# Fitting a nanobody to a Paenibacillus helix-turn-helix protein

A binder at this site has to cover a hydrophobic surface while also satisfying the charged groups beside it. The target, a helix-turn-helix conjugative transposon-like domain-containing protein from Paenibacillus, presents helices rich in leucine and phenylalanine, interrupted by the acidic D40 and E62 and bordered by loops. Burying the hydrocarbon is generally favorable, but burying a carboxylate without a partner is costly.

Nothing here was measured: the complexes were predicted, and effects on binding were inferred by scoring their modelled interfaces.

Target sequence: MEKKVPQISLSEDEFIELLLLARQNNKEATLRLIQHFEDDILYLSKFINMPSEDAVQSIKLELLQLIKHGSYGCITSD

Starting nanobody (VHH): QVQLQESGGGLVQPGGSLRLSCAASGRTFKLPTMGWFRQAPGKGREFVASIDLPLGTTDYTDSVKGRFTISRDNAKNTMYLQMNNLKPEDTATYYCARYFSFSGLTGNEELEHWGQGTQVTVSS

Residues are numbered sequentially along each chain, without an antibody numbering scheme. Each step changed the binder and was compared with the reference, the best design up to that point.

## The helical face and its acidic residues

Step 1 combined D52->N in CDR2 with F102->Q in CDR3, and predicted affinity fell sharply. D52 had no consistent partner, whereas F102 had lain against target I59, E62 and L63. The variant could not be placed reliably, plausibly because a polar amide was a poor substitute for the ring.

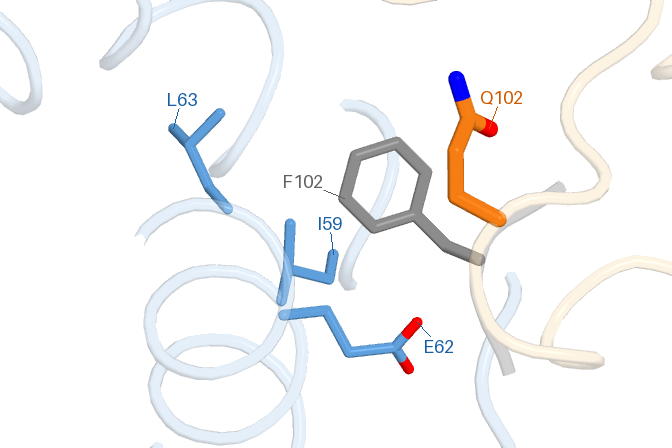
F102->Q overlaid on the reference pose near target I59, E62 and L63, with the old side chain gray, the new one orange and target residues blue. Here and below, any dashes link polar atoms that lie close in one sampled model; only those that persist from model to model count as bonds in the text.

In step 2, P54->L and T57->S, both in CDR2, left computed binding about level. Leucine kept proline's contact with target F37 and reached target L63 and L66, but binder L31 and L55 lost those same respective partners. Serine gave up threonine's hydrogen bond to the target S71 backbone. The packing seemed redistributed more than enlarged.

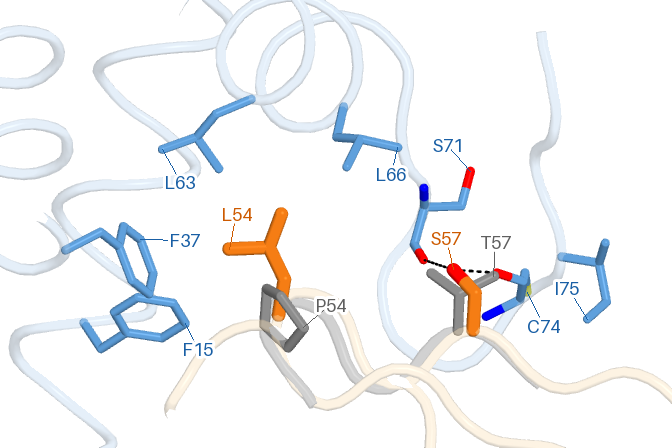
P54->L and T57->S near target F37, L63, L66 and S71.

Step 3 introduced F29->K in CDR1 and S103->K in CDR3, and predicted affinity decreased greatly. F29 had rested on target D40 and Y43, while S103 had hydrogen-bonded to target E62 through backbone and side chain. No dependable complex emerged, suggesting that opposite charge could not replace a close fit.

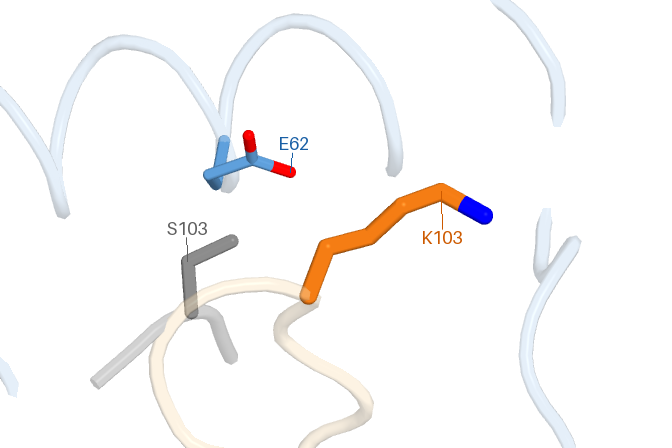
S103->K beside target E62.

With L55->Y in CDR2 and F100->L in CDR3, step 4 sent computed binding far down. L55 had nestled among target F15, L19, L66, G70 and Y72, and F100 had covered target L44. The binding mode became uncertain; tyrosine may have been too bulky, or leucine too short.

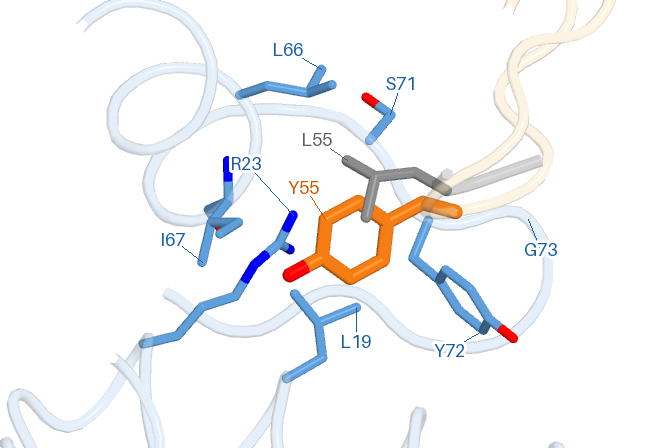
L55->Y overlaid on the reference pose near target L19, L66 and Y72.

K30->M in CDR1 and F102->N, tried in step 5, were expected to reduce affinity severely. K30 had leaned on target H36 and F37, with its backbone bonded to target D40. The model found no convincing arrangement. As in step 1, an amide at 102 accompanied the loss, although neither step isolated it.

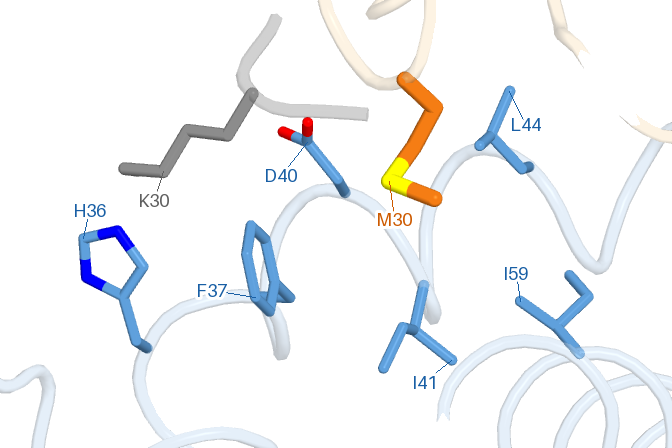
K30->M overlaid on the reference pose near target H36, F37 and D40.

## The patches around target F47 and F37

Step 6 paired G56->A in CDR2 with L105->A in CDR3, and predicted affinity fell. Position 56 stayed at the fringe, but A105 only grazed the surface where leucine had covered target L44, F47 and I48. Binder F102 and L111 picked up target L44 and Y43, respectively, apparently too little to compensate.

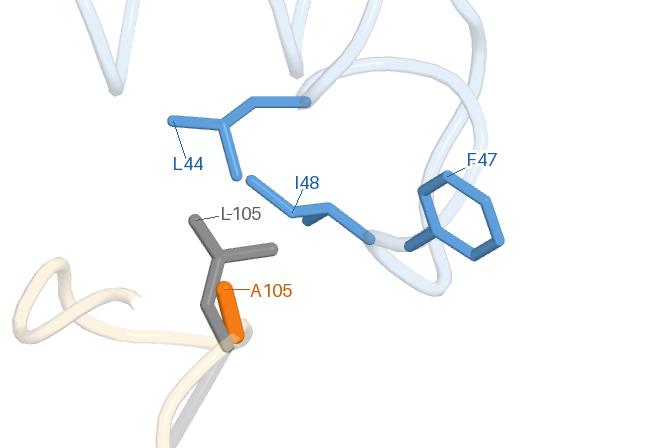
L105->A beside target L44, F47 and I48.

Computed binding dropped steeply in step 7, with P54->F and the CDR3 change E110->F. The original residues had touched target F37 and F47, respectively. Aromatic partners might seem suitable for both, but rings need room, and this variant had no trustworthy pose to show which was at fault.

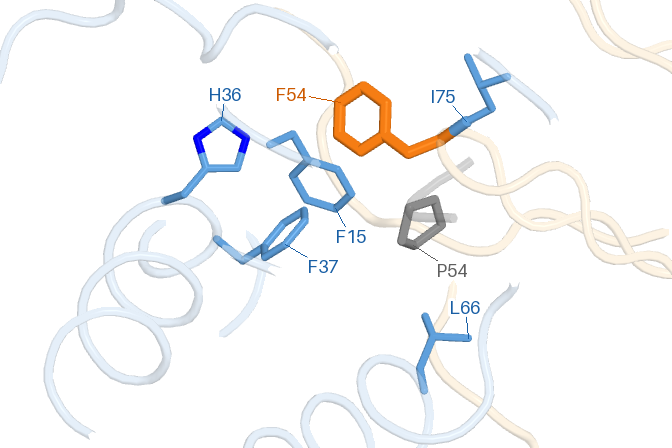
P54->F near target F15, F37 and L66.

Step 8 made L55->K and S103->R, bringing a large decrease in predicted affinity. The interface could no longer be modelled with confidence. Lysine would have put a charge into leucine's hydrophobic niche, and arginine may have been too long to reproduce serine's bonds to target E62.

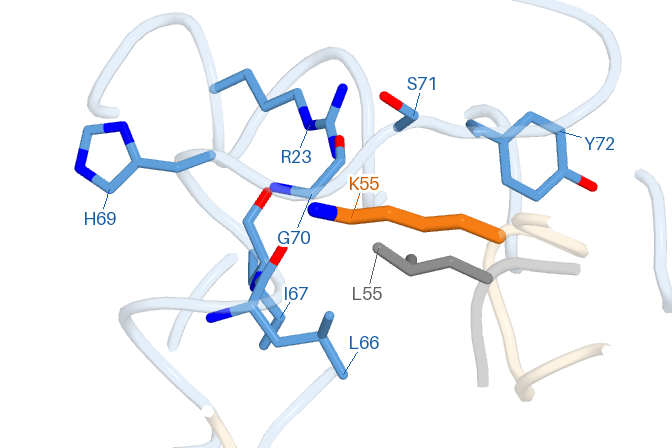
L55->K overlaid on the reference pose near target R23, L66 and Y72.

Two CDR3 changes, F100->M and L111->T, lowered predicted affinity in step 9. Both original residues had contacted target L44, and L111 also met target F47. The variant's placement was doubtful, but exchanging a flat ring for a flexible chain while shortening its neighbor could have thinned the hydrophobic cover.

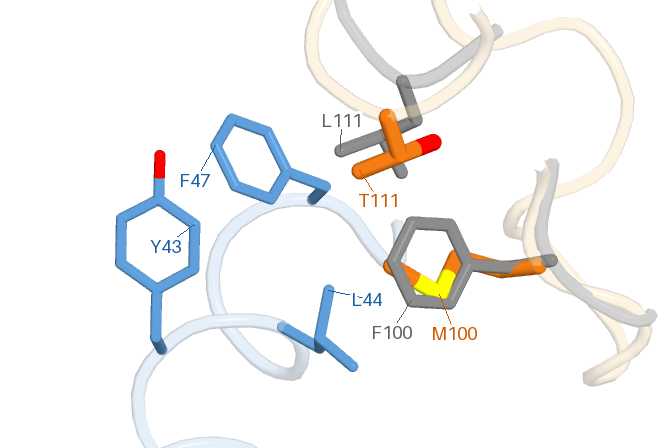
F100->M and L111->T near target Y43, L44 and F47.

## CDR2 at target L66 and CDR3 at target F47

Step 10 combined D52->F with P54->A, and predicted affinity rose greatly. F52 reached target L66, where aspartate had made no lasting contact, and A54 retained target F37. Binder L55 gained target I67 but lost target Y72 and its backbone bond to target G73. Replacing an unpaired charge with a ring probably helped, perhaps with alanine making room. Both changes entered the reference.

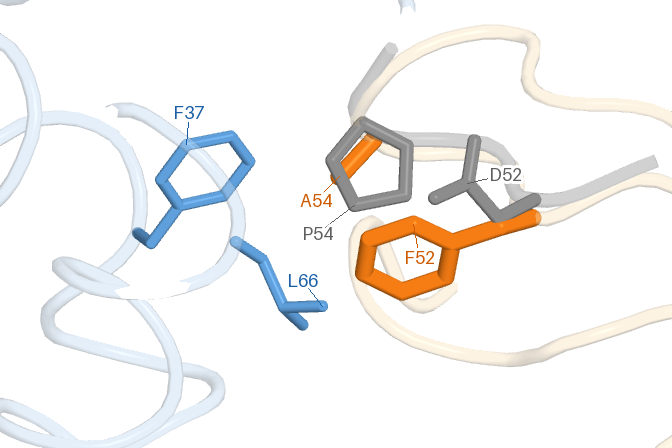
D52->F and P54->A beside target F37 and L66.

In step 11, S101->R and L111->I in CDR3 increased predicted affinity. S101 had only brushed target E62, and arginine found no stable partner. I111 kept target F47 but released target L44, while binder T106 gained hydrogen bonds to the target F47 backbone. Binder L31 and L55 lost target L44 and I67, respectively. The gain may have come from the loop settling differently, and both changes were carried forward.

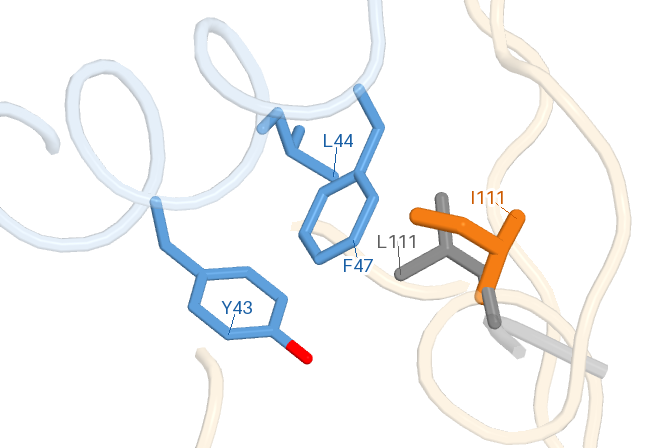
L111->I near target Y43, L44 and F47.

A54->L with G104->L in CDR3, step 12, was expected to reduce affinity greatly. L54 added target F15, L63 and L66, and L104 met target I48, which glycine had scarcely reached. However, binder L31 lost target L63, binder L55 lost target L66, and binder T106 lost one bond to target F47. The added bulk apparently displaced established contacts.

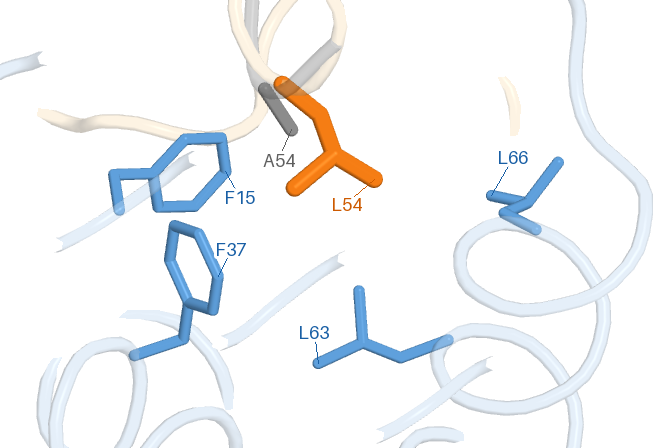
A54->L among target F15, F37, L63 and L66.

Step 13 paired A54->L with T57->S, and computed binding again went far down. L54 took over the same partners from binder L31 and L55, and serine lacked the bond to target S71. These same two residues had been neutral in step 2, so leucine may have been harder to accommodate alongside F52, or may have erased an advantage of alanine.

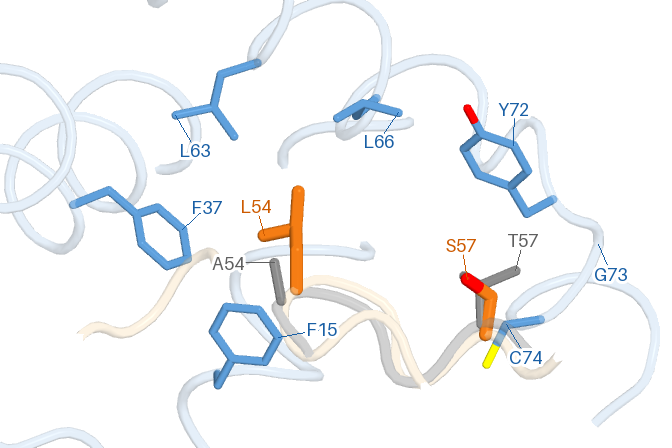
A54->L and T57->S near target F37, L63, L66 and C74.

## The target's S71–I75 loop and the CDR3 contacts

Predicted affinity held roughly steady in step 14, with T57->R and I111->T. Arginine lost the hydrogen bond to target S71, while T111 still touched target F47. That bond therefore looked dispensable, and the tolerance of threonine at 111 hinted that F100->M had mattered in step 9, though the backgrounds differed.

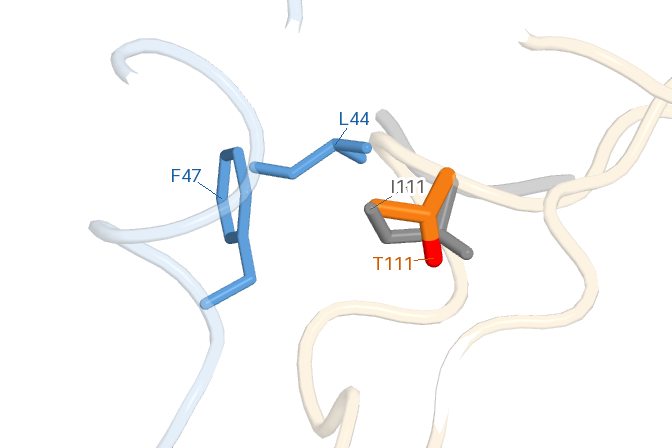
I111->T beside target L44 and F47.

For G56->A with F100->L, step 15, predicted affinity fell heavily. G56 had skirted target G73 and I75, and F100 had lain on target L44. No reliable pose remained. Each change had appeared in an earlier loss, so either the missing ring or restricted backbone freedom could have been responsible.

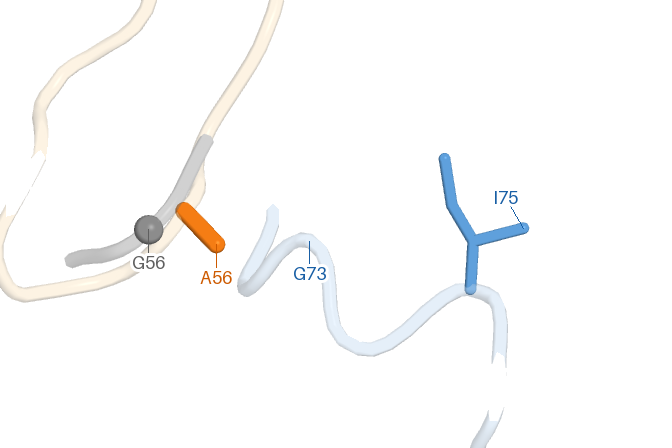
G56->A near target G73 and I75.

Step 16 brought S103->N and L105->D, and computed binding plunged. The variant's position on the target was unresolved. Aspartate would have faced the nonpolar target L44, F47 and I48, where shedding its water is costly, and asparagine may have disturbed the bonds to target E62.

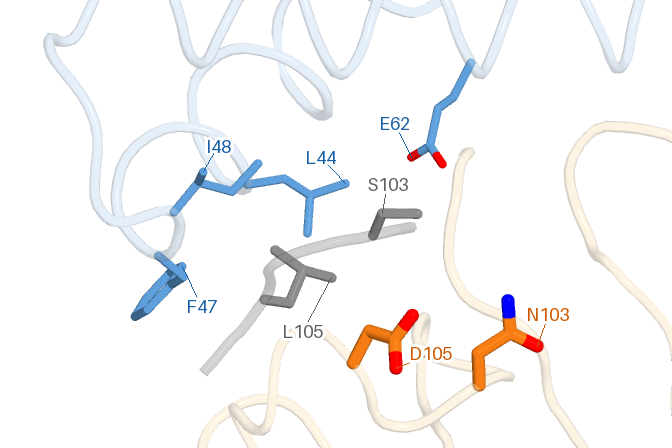
S103->N and L105->D overlaid on the reference pose near target L44, F47, I48 and E62.

F29->Y and G56->Y decreased predicted affinity in step 17. Y29 kept target D40 and Y43, while Y56 gained packing against target Y72 and I75 and a backbone bond to target C74. Binder L55 regained target I67, and binder R27 lost target Y43. These contacts did not readily explain the decline.

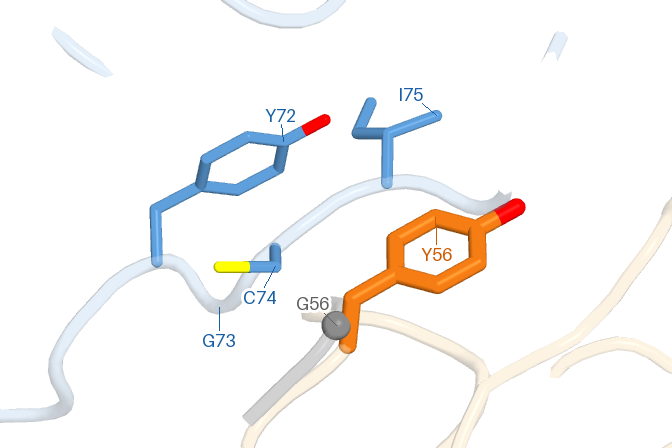
G56->Y beside target Y72, G73, C74 and I75.

## What the target asks of a binder

The best design was the reference from step 11, carrying D52->F, P54->A, S101->R and L111->I. Its predicted affinity was far above that of the start, and its modelled interface was moderately confident.

Final sequence: QVQLQESGGGLVQPGGSLRLSCAASGRTFKLPTMGWFRQAPGKGREFVASIFLALGTTDYTDSVKGRFTISRDNAKNTMYLQMNNLKPEDTATYYCARYFRFSGLTGNEEIEHWGQGTQVTVSS

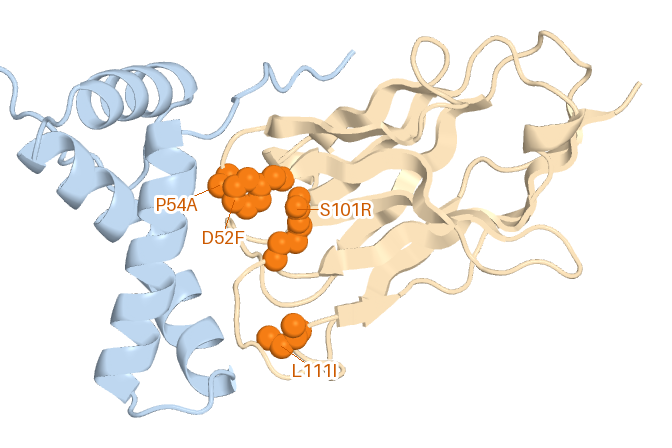
The whole final complex, with the target pale blue, the binder pale orange and side chains that differ from the start as orange spheres.

Because changes came in pairs, preferences at single positions remained inferences. The predictions favored hydrophobic cover over the target helices: binder F52 and L55 at target L66, F102 at target I59 and L63, and F100 and L105 around target L44 and F47. With F52 present, they favored a small residue at 54 against target F37, and glycine remained the preferred choice at 56.

The target's acids were met by short hydrogen bonds, from the binder K30 and L31 backbones to D40 and from binder S103 to E62. Binder F29 covered target Y43, and binder T106 bonded to the target F47 backbone. Positions 57 and 111 appeared more forgiving.

The predictions argued against polar or charged replacements at 55, 102 and 105, loss of the ring at 100, larger residues at 103, and bulk that gained contacts only by taking them from its neighbors.